User: How can a small protein satisfy exposed backbone hydrogen-bonding groups while covering greasy side chains that lie among charged ones? That is the problem at this site on an OmpR/PhoB-type domain-containing protein from Saccharopolyspora.

The target sequence is: MTLEAAFQEPYLADGTALIEVTARFVVPQRDLAELEREFAQQIRTLARIPRQSDVEVQTVPRLAAVPSPPAEPKLRILVAPRHVLRADGSRVELTRLEFDLLLFLCQNPGRVHRRGALLNAVWHLDSTPSTRTVDVHVRRIRSKLGPDLNLITTVRGVGYRLDGADQVHIEPDPYV

The starting minibinder, 71 residues long, is: SRERERREFAAYLDGLADILIDLYRRAKADGEGGDYDFHVRVVRAYDPRDPVIVRRLLRFLRDVAEYMERH

The predicted pose of the binder on its target:
Amino acid sequence: MTLEAAFQEPYLADGTALIEVTARFVVPQRDLAELEREFAQQIRTLARIPRQSDVEVQTVPRLAAVPSPPAEPKLRILVAPRHVLRADGSRVELTRLEFDLLLFLCQNPGRVHRRGALLNAVWHLDSTPSTRTVDVHVRRIRSKLGPDLNLITTVRGVGYRLDGADQVHIEPDPYV
Amino acid sequence: SRERERREFAAYLDGLADILIDLYRRAKADGEGGDYDFHVRVVRAYDPRDPVIVRRLLRFLRDVAEYMERH
Repeated sequence: MTLEAAFQEPYLADGTALIEVTARFVVPQRDLAELEREFAQQIRTLARIPRQSDVEVQTVPRLAAVPSPPAEPKLRILVAPRHVLRADGSRVELTRLEFDLLLFLCQNPGRVHRRGALLNAVWHLDSTPSTRTVDVHVRRIRSKLGPDLNLITTVRGVGYRLDGADQVHIEPDPYV
Repeated sequence: SRERERREFAAYLDGLADILIDLYRRAKADGEGGDYDFHVRVVRAYDPRDPVIVRRLLRFLRDVAEYMERH
């Protein structure tokens, strides 16, 4: 079993921060339903404690997961709180549009996205910034991620591609 | 109140530690290797400006990680 934790700066106006605790257990298939039921029952007891917590259970066949073992992800994207964390738990401070652009690229890795397609997908046809707006946001994201995280690749004359998806973990919104 | 929040957070972490350790023990007891990764993920809000809360959180993480390393 592995225990992973991410700490975050205050996300919202009330000054609270989020912690995510992830635990991974290697189990035989015959135990999955029982463990899920028992976890749900035990965690329900915690629900009496004043709550701003989300709980999720996932099961993944080990053969499907084998390729990605080695390192902790270098970047974690927490969709619900809209936080981006480095491996050391420090927060990458992104604007709303920088976060949305990074998230979109990470959700669609390995594809080259033309600048116009990124404008449509992320800016939702807002009072049409030029395609240079995408370039400015990519530059800001790269600067904030730092030189050790080369996630966004420029495809000269075409657009941008996310590479290194194996270095990024996306925590989906459990309420969606 | 601040003291109430501290007690409630501590009780939450104690309960979560017990749950995680129990799941760990069960996974090890069946322990012949498995074909599945069973993931649990818990996200919880806390006040990072309260040093008592932050110290309790760090103690929780240390204690659970040490348990798993020893067992």

Reply: The binder runs a strand between two target strands, hydrogen-bonding to both, while its two helices cover nearby side chains. All structures and binding outcomes here come from computational prediction, not measurement. Each candidate is compared with the working design, the best one so far.

User: On the binder's strand, Val40 touches target Phe39 and Val42 touches target Val55, and both make backbone hydrogen bonds. What does Val40→Asn + Val42→Arg do?

Reply: It is predicted to diminish binding severely, and the start remains the working design. No reliable placement emerges, so new contacts cannot be described. Polar groups probably suit these hydrophobic neighbours poorly, though neither edit can be blamed alone.

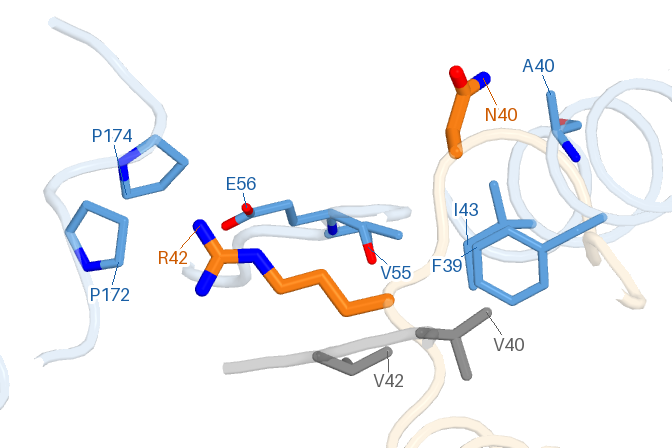
Val40→Asn + Val42→Arg is overlaid on the earlier pose near target Phe39 and Val55, with old side chains gray, new ones orange and target residues blue. Here and below, any dashes link polar atoms that lie close in one sampled model; some don't hold up in repeat predictions, and the text doesn't count them.

User: Binder Glu8, in the first helix, only grazes target Ile49 and Pro50. What about Glu8→Val?

Reply: Predicted binding stays about the same, so Glu8 remains. Valine hardly reaches those residues either, suggesting that this position contributes little.

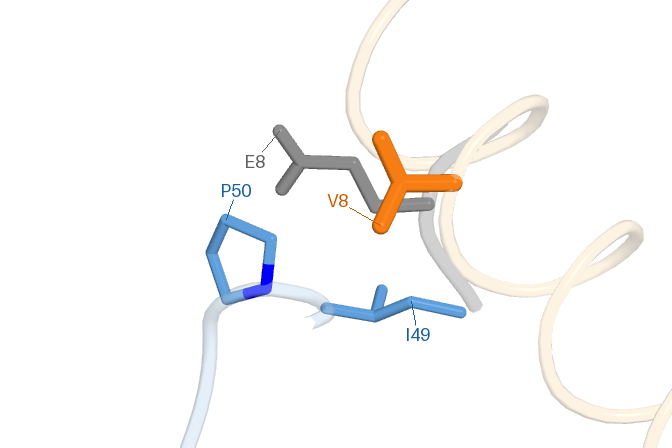
Glu8→Val is shown beside target Ile49 and Pro50.

User: Binder Asp35 begins the strand, its backbone bonded to target Val27 and Arg62. How does Asp35→Tyr fare?

Reply: Expected affinity is essentially unchanged, and the edit is dropped. Tyrosine rests against target Val26 and Pro28, and binder Gly34 gains a backbone bond to target Gln29. Position 35 loses its bond to target Val27, however, so the changes may cancel.

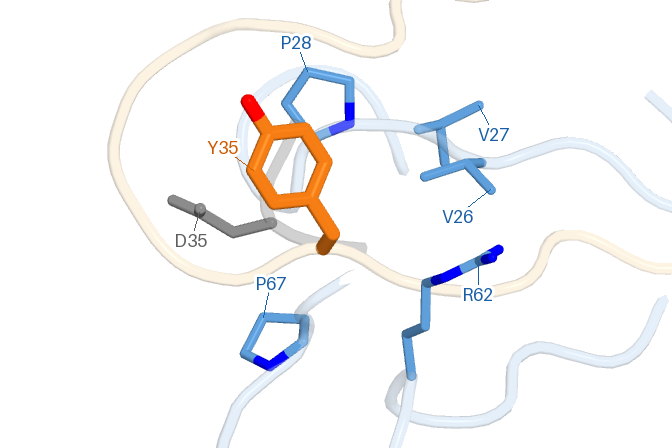
Asp35→Tyr appears with target Val26, Val27, Pro28 and Arg62.

User: Farther along the strand, binder Arg44 makes a backbone bond to target Ile19. What follows from Arg44→Phe?

Reply: This candidate is predicted to boost binding and becomes the working design. The backbone bond persists, and the ring now lies against target Ile19 and Val21. Covering these hydrophobic side chains probably outweighs the contacts lost elsewhere with target Leu18 and Phe7.

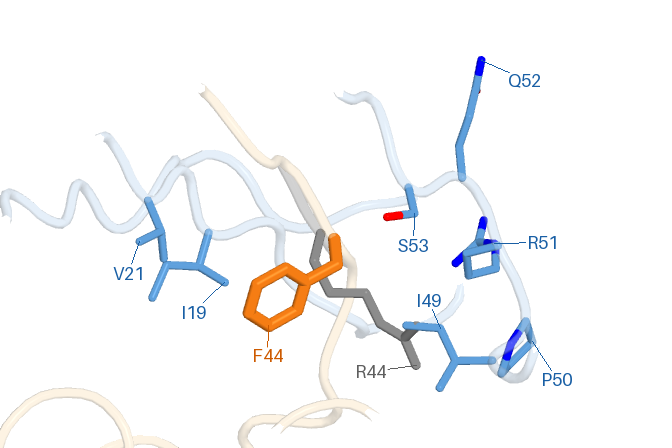
Arg44→Phe is drawn among target Ile19, Val21, Arg51 and Ser53.

User: In the first helix, binder Tyr12 leans on target Leu46 and Ile49. And Tyr12→Phe?

Reply: Little change in binding is predicted, so Tyr12 stays. Phenylalanine keeps both contacts and also meets target Arg51, which suggests that the hydroxyl is dispensable.

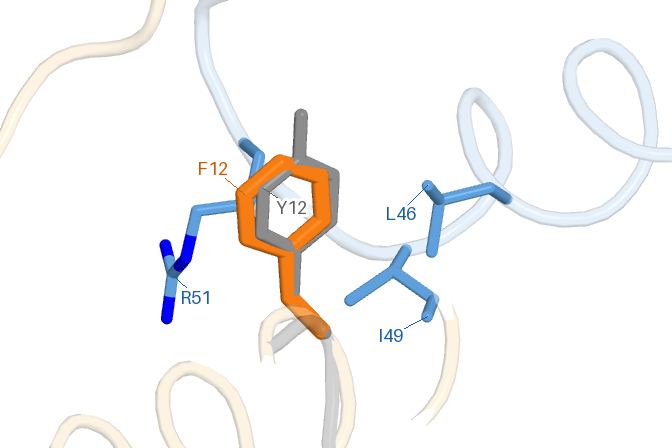
Tyr12→Phe is shown near target Leu46, Ile49 and Arg51, with the old binder overlaid on the new pose.

User: Binder Arg41, on the strand, has a salt bridge to target Glu20 and a backbone bond to target Glu56. What happens with Arg41→His?

Reply: Affinity is expected to hold level, and Arg41 is retained. Histidine keeps the backbone bond and hydrogen-bonds to target Glu20, Thr22 and Gln58, plausibly compensating for the salt bridge.

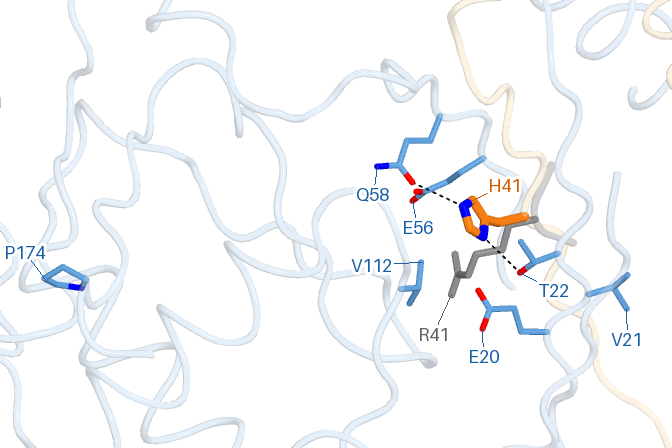
Arg41→His appears beside target Glu20, Thr22, Glu56 and Gln58.

User: The binder's strand also rests Val43 against target Leu18 and Glu20. How about Val43→Ser?

Reply: The prediction is roughly neutral, leaving Val43 in place. Serine gives up that packing, while its backbone bonds to target Asp54. Strand pairing may matter more here than the side chain does.

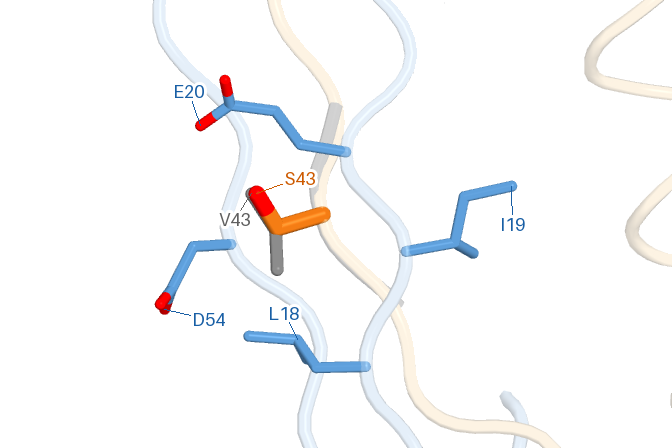
Val43→Ser is drawn with target Leu18, Glu20 and Asp54.

User: In the binder's first helix, Leu23 touches target Phe25 and Phe39, and Tyr24 touches target Met1 and Phe25. What of Leu23→Trp + Tyr24→Phe?

Reply: Together they leave predicted binding much as it is, and neither is kept. Tryptophan additionally reaches target Leu35, Glu38 and Gln42, hydrogen-bonding to the last. But binder Phe24 loses target Phe25, and binder Arg26 loses packing and a salt bridge, so the larger ring may simply redistribute contact.

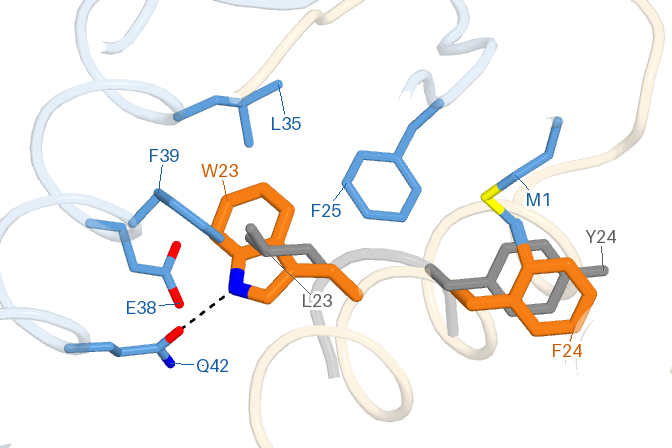
Leu23→Trp + Tyr24→Phe is shown among target Met1, Phe25, Leu35, Phe39 and Gln42.

User: Binder Val40 pairs its backbone with target Ala23 and touches target Phe39. What does Val40→Glu do?

Reply: It is expected to reduce affinity, so valine stays. Glutamate preserves both interactions, but placing a carboxylate against an aromatic ring likely costs it water without supplying a charged partner. That would also fit the earlier candidate carrying asparagine here.

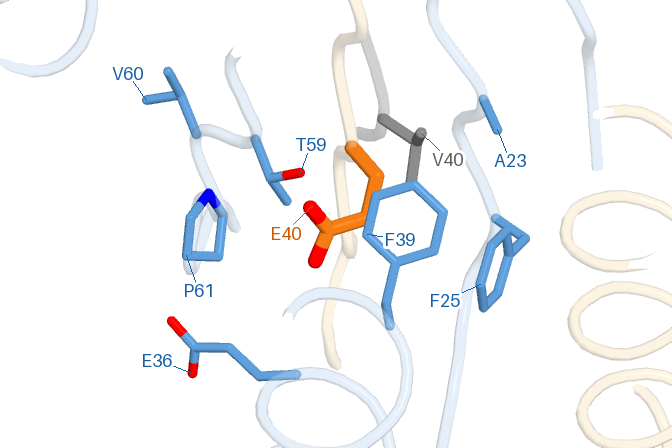
Val40→Glu appears near target Ala23, Phe25, Glu36 and Phe39.

User: Binder Phe44 covers target Ile19 and Val21. How does Phe44→Ala compare?

Reply: Alanine is predicted to diminish binding, and Phe44 remains. The backbone bond to target Ile19 survives, but the side-chain packing disappears. Together with the arginine comparison, this points to hydrophobic coverage as the ring's contribution.

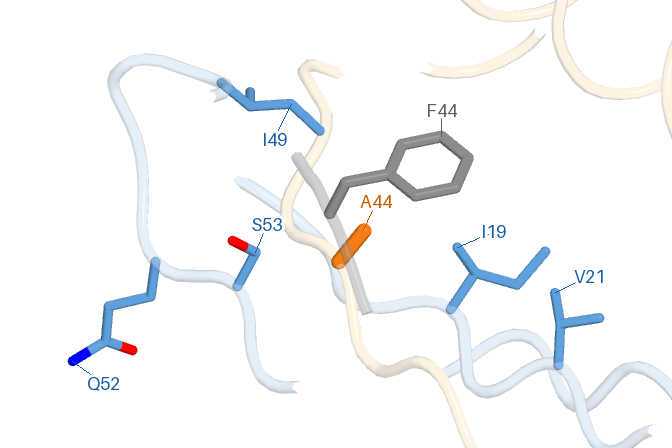
Phe44→Ala is drawn beside target Ile19 and Val21.

User: Back at binder Asp35, with its backbone bonds to target Val27 and Arg62, what about Asp35→Glu?

Reply: No appreciable shift in affinity is expected, so Asp35 stays. Glutamate keeps both bonds and adds one to the backbone of target Gln29. With tyrosine also tolerated, side-chain identity seems secondary here.

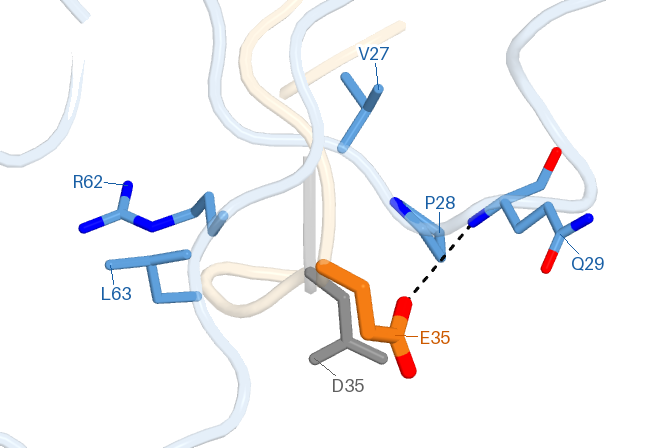
Asp35→Glu is shown with target Val27, Gln29 and Arg62.

User: In the first helix, binder Asp22 hydrogen-bonds to target Gln42 near the like-charged target Glu38, while binder Leu23 meets target Phe25 and Phe39. What comes of Asp22→Glu + Leu23→Ser?

Reply: The pair is expected to reduce affinity and is set aside. Glutamate only brushes target Gln42, and serine keeps target Phe25 but loses Phe39. The missing hydrogen bond, the thinner hydrophobic cover or both could be responsible.

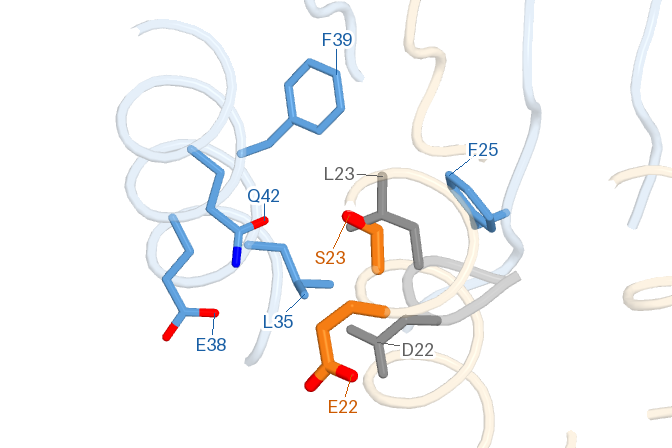
Asp22→Glu + Leu23→Ser appears among target Phe25, Glu38, Phe39 and Gln42.

User: Binder Pro48 sits in a loop against target Tyr11, Thr16 and Ala17. And Pro48→Val?

Reply: Predicted binding is comparable, so proline is retained. Valine trades target Thr16 for Gly15, with which it forms a backbone hydrogen bond. Unlike proline it has an amide hydrogen to donate, but a more flexible loop might offset that.

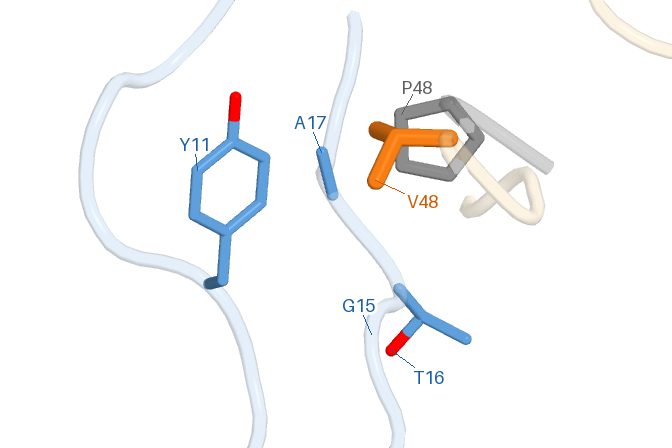
Pro48→Val is drawn near target Tyr11, Gly15, Thr16 and Ala17.

User: On the strand, binder Tyr36 contacts target Gln29, Leu32 and Pro61. What happens with Tyr36→Val?

Reply: Expected affinity hardly moves, and Tyr36 stays. Valine loses target Pro61 but keeps the other two and the backbone bond to target Val27, which apparently suffices.

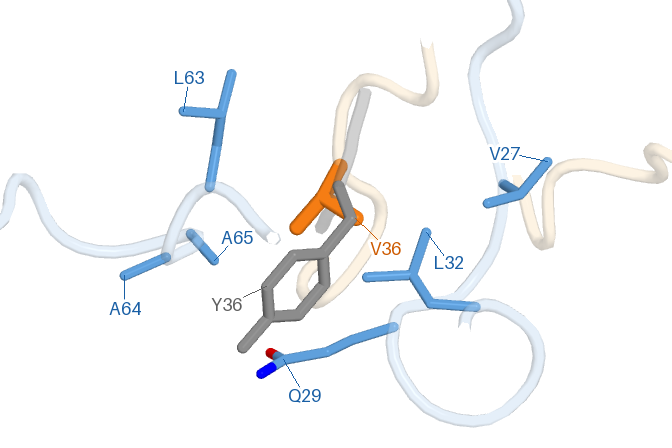
Tyr36→Val is shown by target Val27, Gln29 and Leu32, with the old binder overlaid on the new pose.

User: Mid-strand, binder His39 lies against target Arg24 and Gln58. How does His39→Ile fare?

Reply: It is expected to enhance affinity, and Ile39 joins Phe44 in the working design. Isoleucine still touches target Arg24 and keeps the backbone bond to target Gln58, while binder Tyr46 regains target Leu18. The local contacts do not explain the gain, but a beta-branched residue may favor the extended shape needed for pairing.

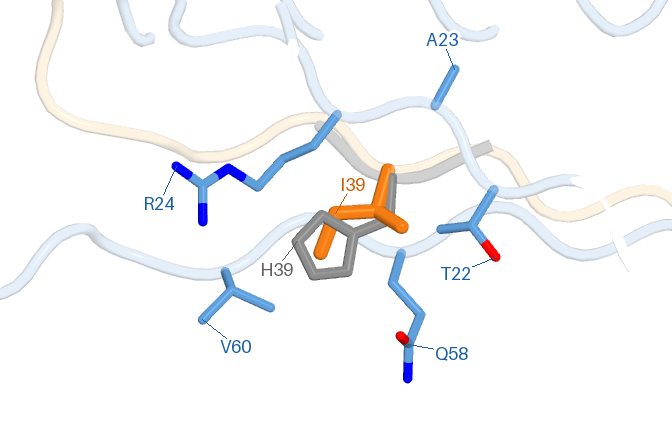
His39→Ile appears with target Thr22, Arg24, Gln58 and Val60.

User: Binder Tyr24 touches target Met1 and Phe25, and binder Ile39 touches target Arg24. What about Tyr24→His + Ile39→Val?

Reply: This candidate is predicted to bind about equally well and is not adopted. Histidine keeps tyrosine's partners, and valine meets target Arg24 and Gln58. Valine is also beta-branched, consistent with the strand-shape explanation, although the paired edits prevent a clean test.

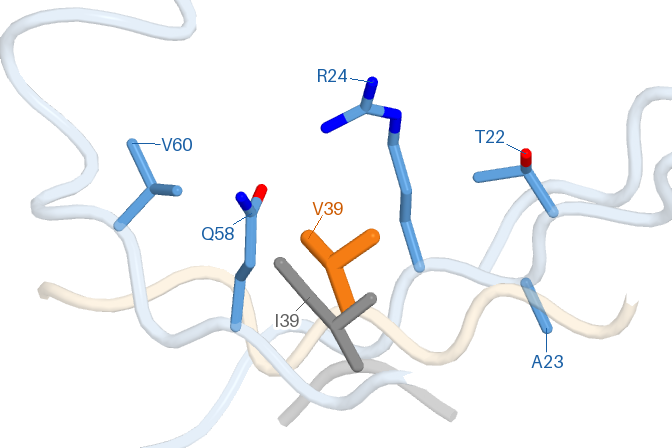
The Ile39→Val edit is drawn beside target Arg24 and Gln58.

User: At the end of the first helix, binder Asp30 forms a salt bridge with target Arg30 but lies near target Asp31. Binder Val43 touches target Leu18 and Glu20. What does Asp30→Ala + Val43→Ile do?

Reply: The combination is predicted to boost binding, and both edits enter the working design. Alanine settles against target Pro28, shedding both the salt bridge and the like-charge encounter. Isoleucine keeps valine's contacts. Relief of repulsion or fuller packing could help, but neither edit is tested alone.

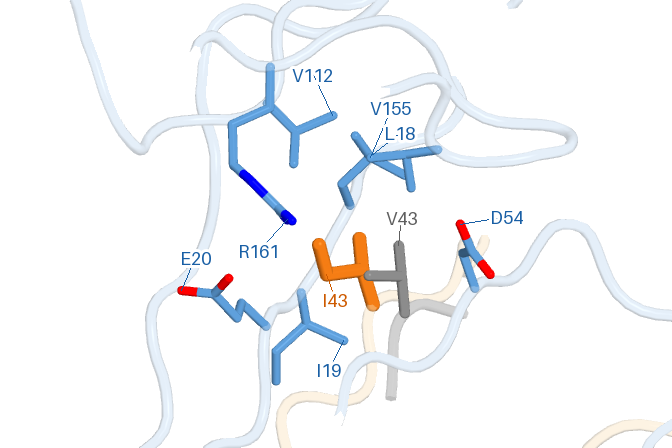
The Val43→Ile edit is shown near target Leu18, Glu20 and Asp54.

User: In the first helix, binder Ile19 nestles among target Phe39, Gln42, Ile43 and Leu46. What follows from Ile19→Ala?

Reply: That edit is predicted to diminish binding, so isoleucine stays. Alanine reaches only target Phe39 and Gln42, and binder Glu5, Phe9 and Tyr12 lose contact with target Arg51. The larger side chain probably helps seat the whole helix.

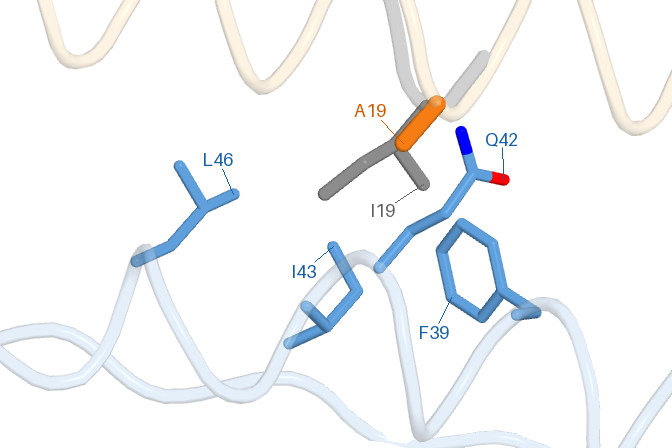
Ile19→Ala appears among target Phe39, Gln42, Ile43 and Leu46.

User: Which design comes out best overall?

Reply: The one carrying Asp30→Ala + His39→Ile + Val43→Ile + Arg44→Phe. Together these edits are expected to enhance affinity greatly over the start, and the interface is modelled with confidence.

Its sequence is: SRERERREFAAYLDGLADILIDLYRRAKAAGEGGDYDFIVRVIFAYDPRDPVIVRRLLRFLRDVAEYMERH

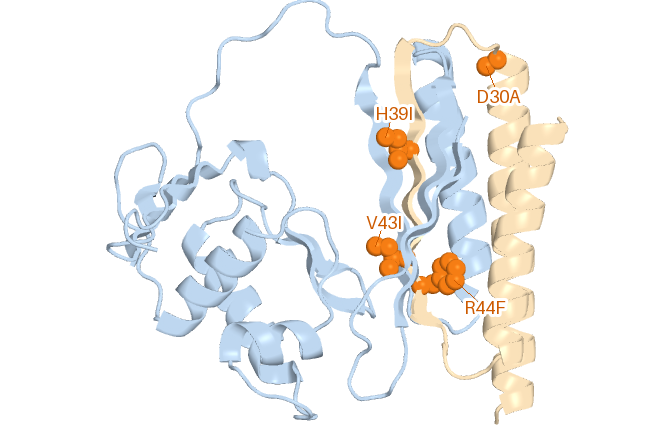
The whole final complex shows the target in pale blue and the binder in pale orange, with side chains that differ from the start as orange spheres.

User: What does this target want from a binder?

Reply: The predictions favor a binder strand, from Asp35 to Tyr46, paired with target backbone on both sides. Along it they favor a large hydrophobic residue at position 44 to cover target Ile19 and Val21, and probably a beta-branched one at binder position 39. Binder Val40 suits target Phe39, and binder Val42 is best left nonpolar against target Val55, though it changes only alongside Val40.

On the binder's first helix, they favor a bulky aliphatic residue at position 19 against the target helix. Evidence from paired edits also supports hydrophobic bulk at binder position 23, a hydrogen bond from binder Asp22 to target Gln42, and binder Ala30 together with Ile43.

Binder positions 8, 12, 35, 36, 41 and 48 tolerate the alternatives tried, and extra contacts there bring no clear predicted gain. What the predictions disfavor is putting charge into the strand's hydrophobic contacts, especially at binder position 40, or trimming binder Ile19 or Phe44 to alanine.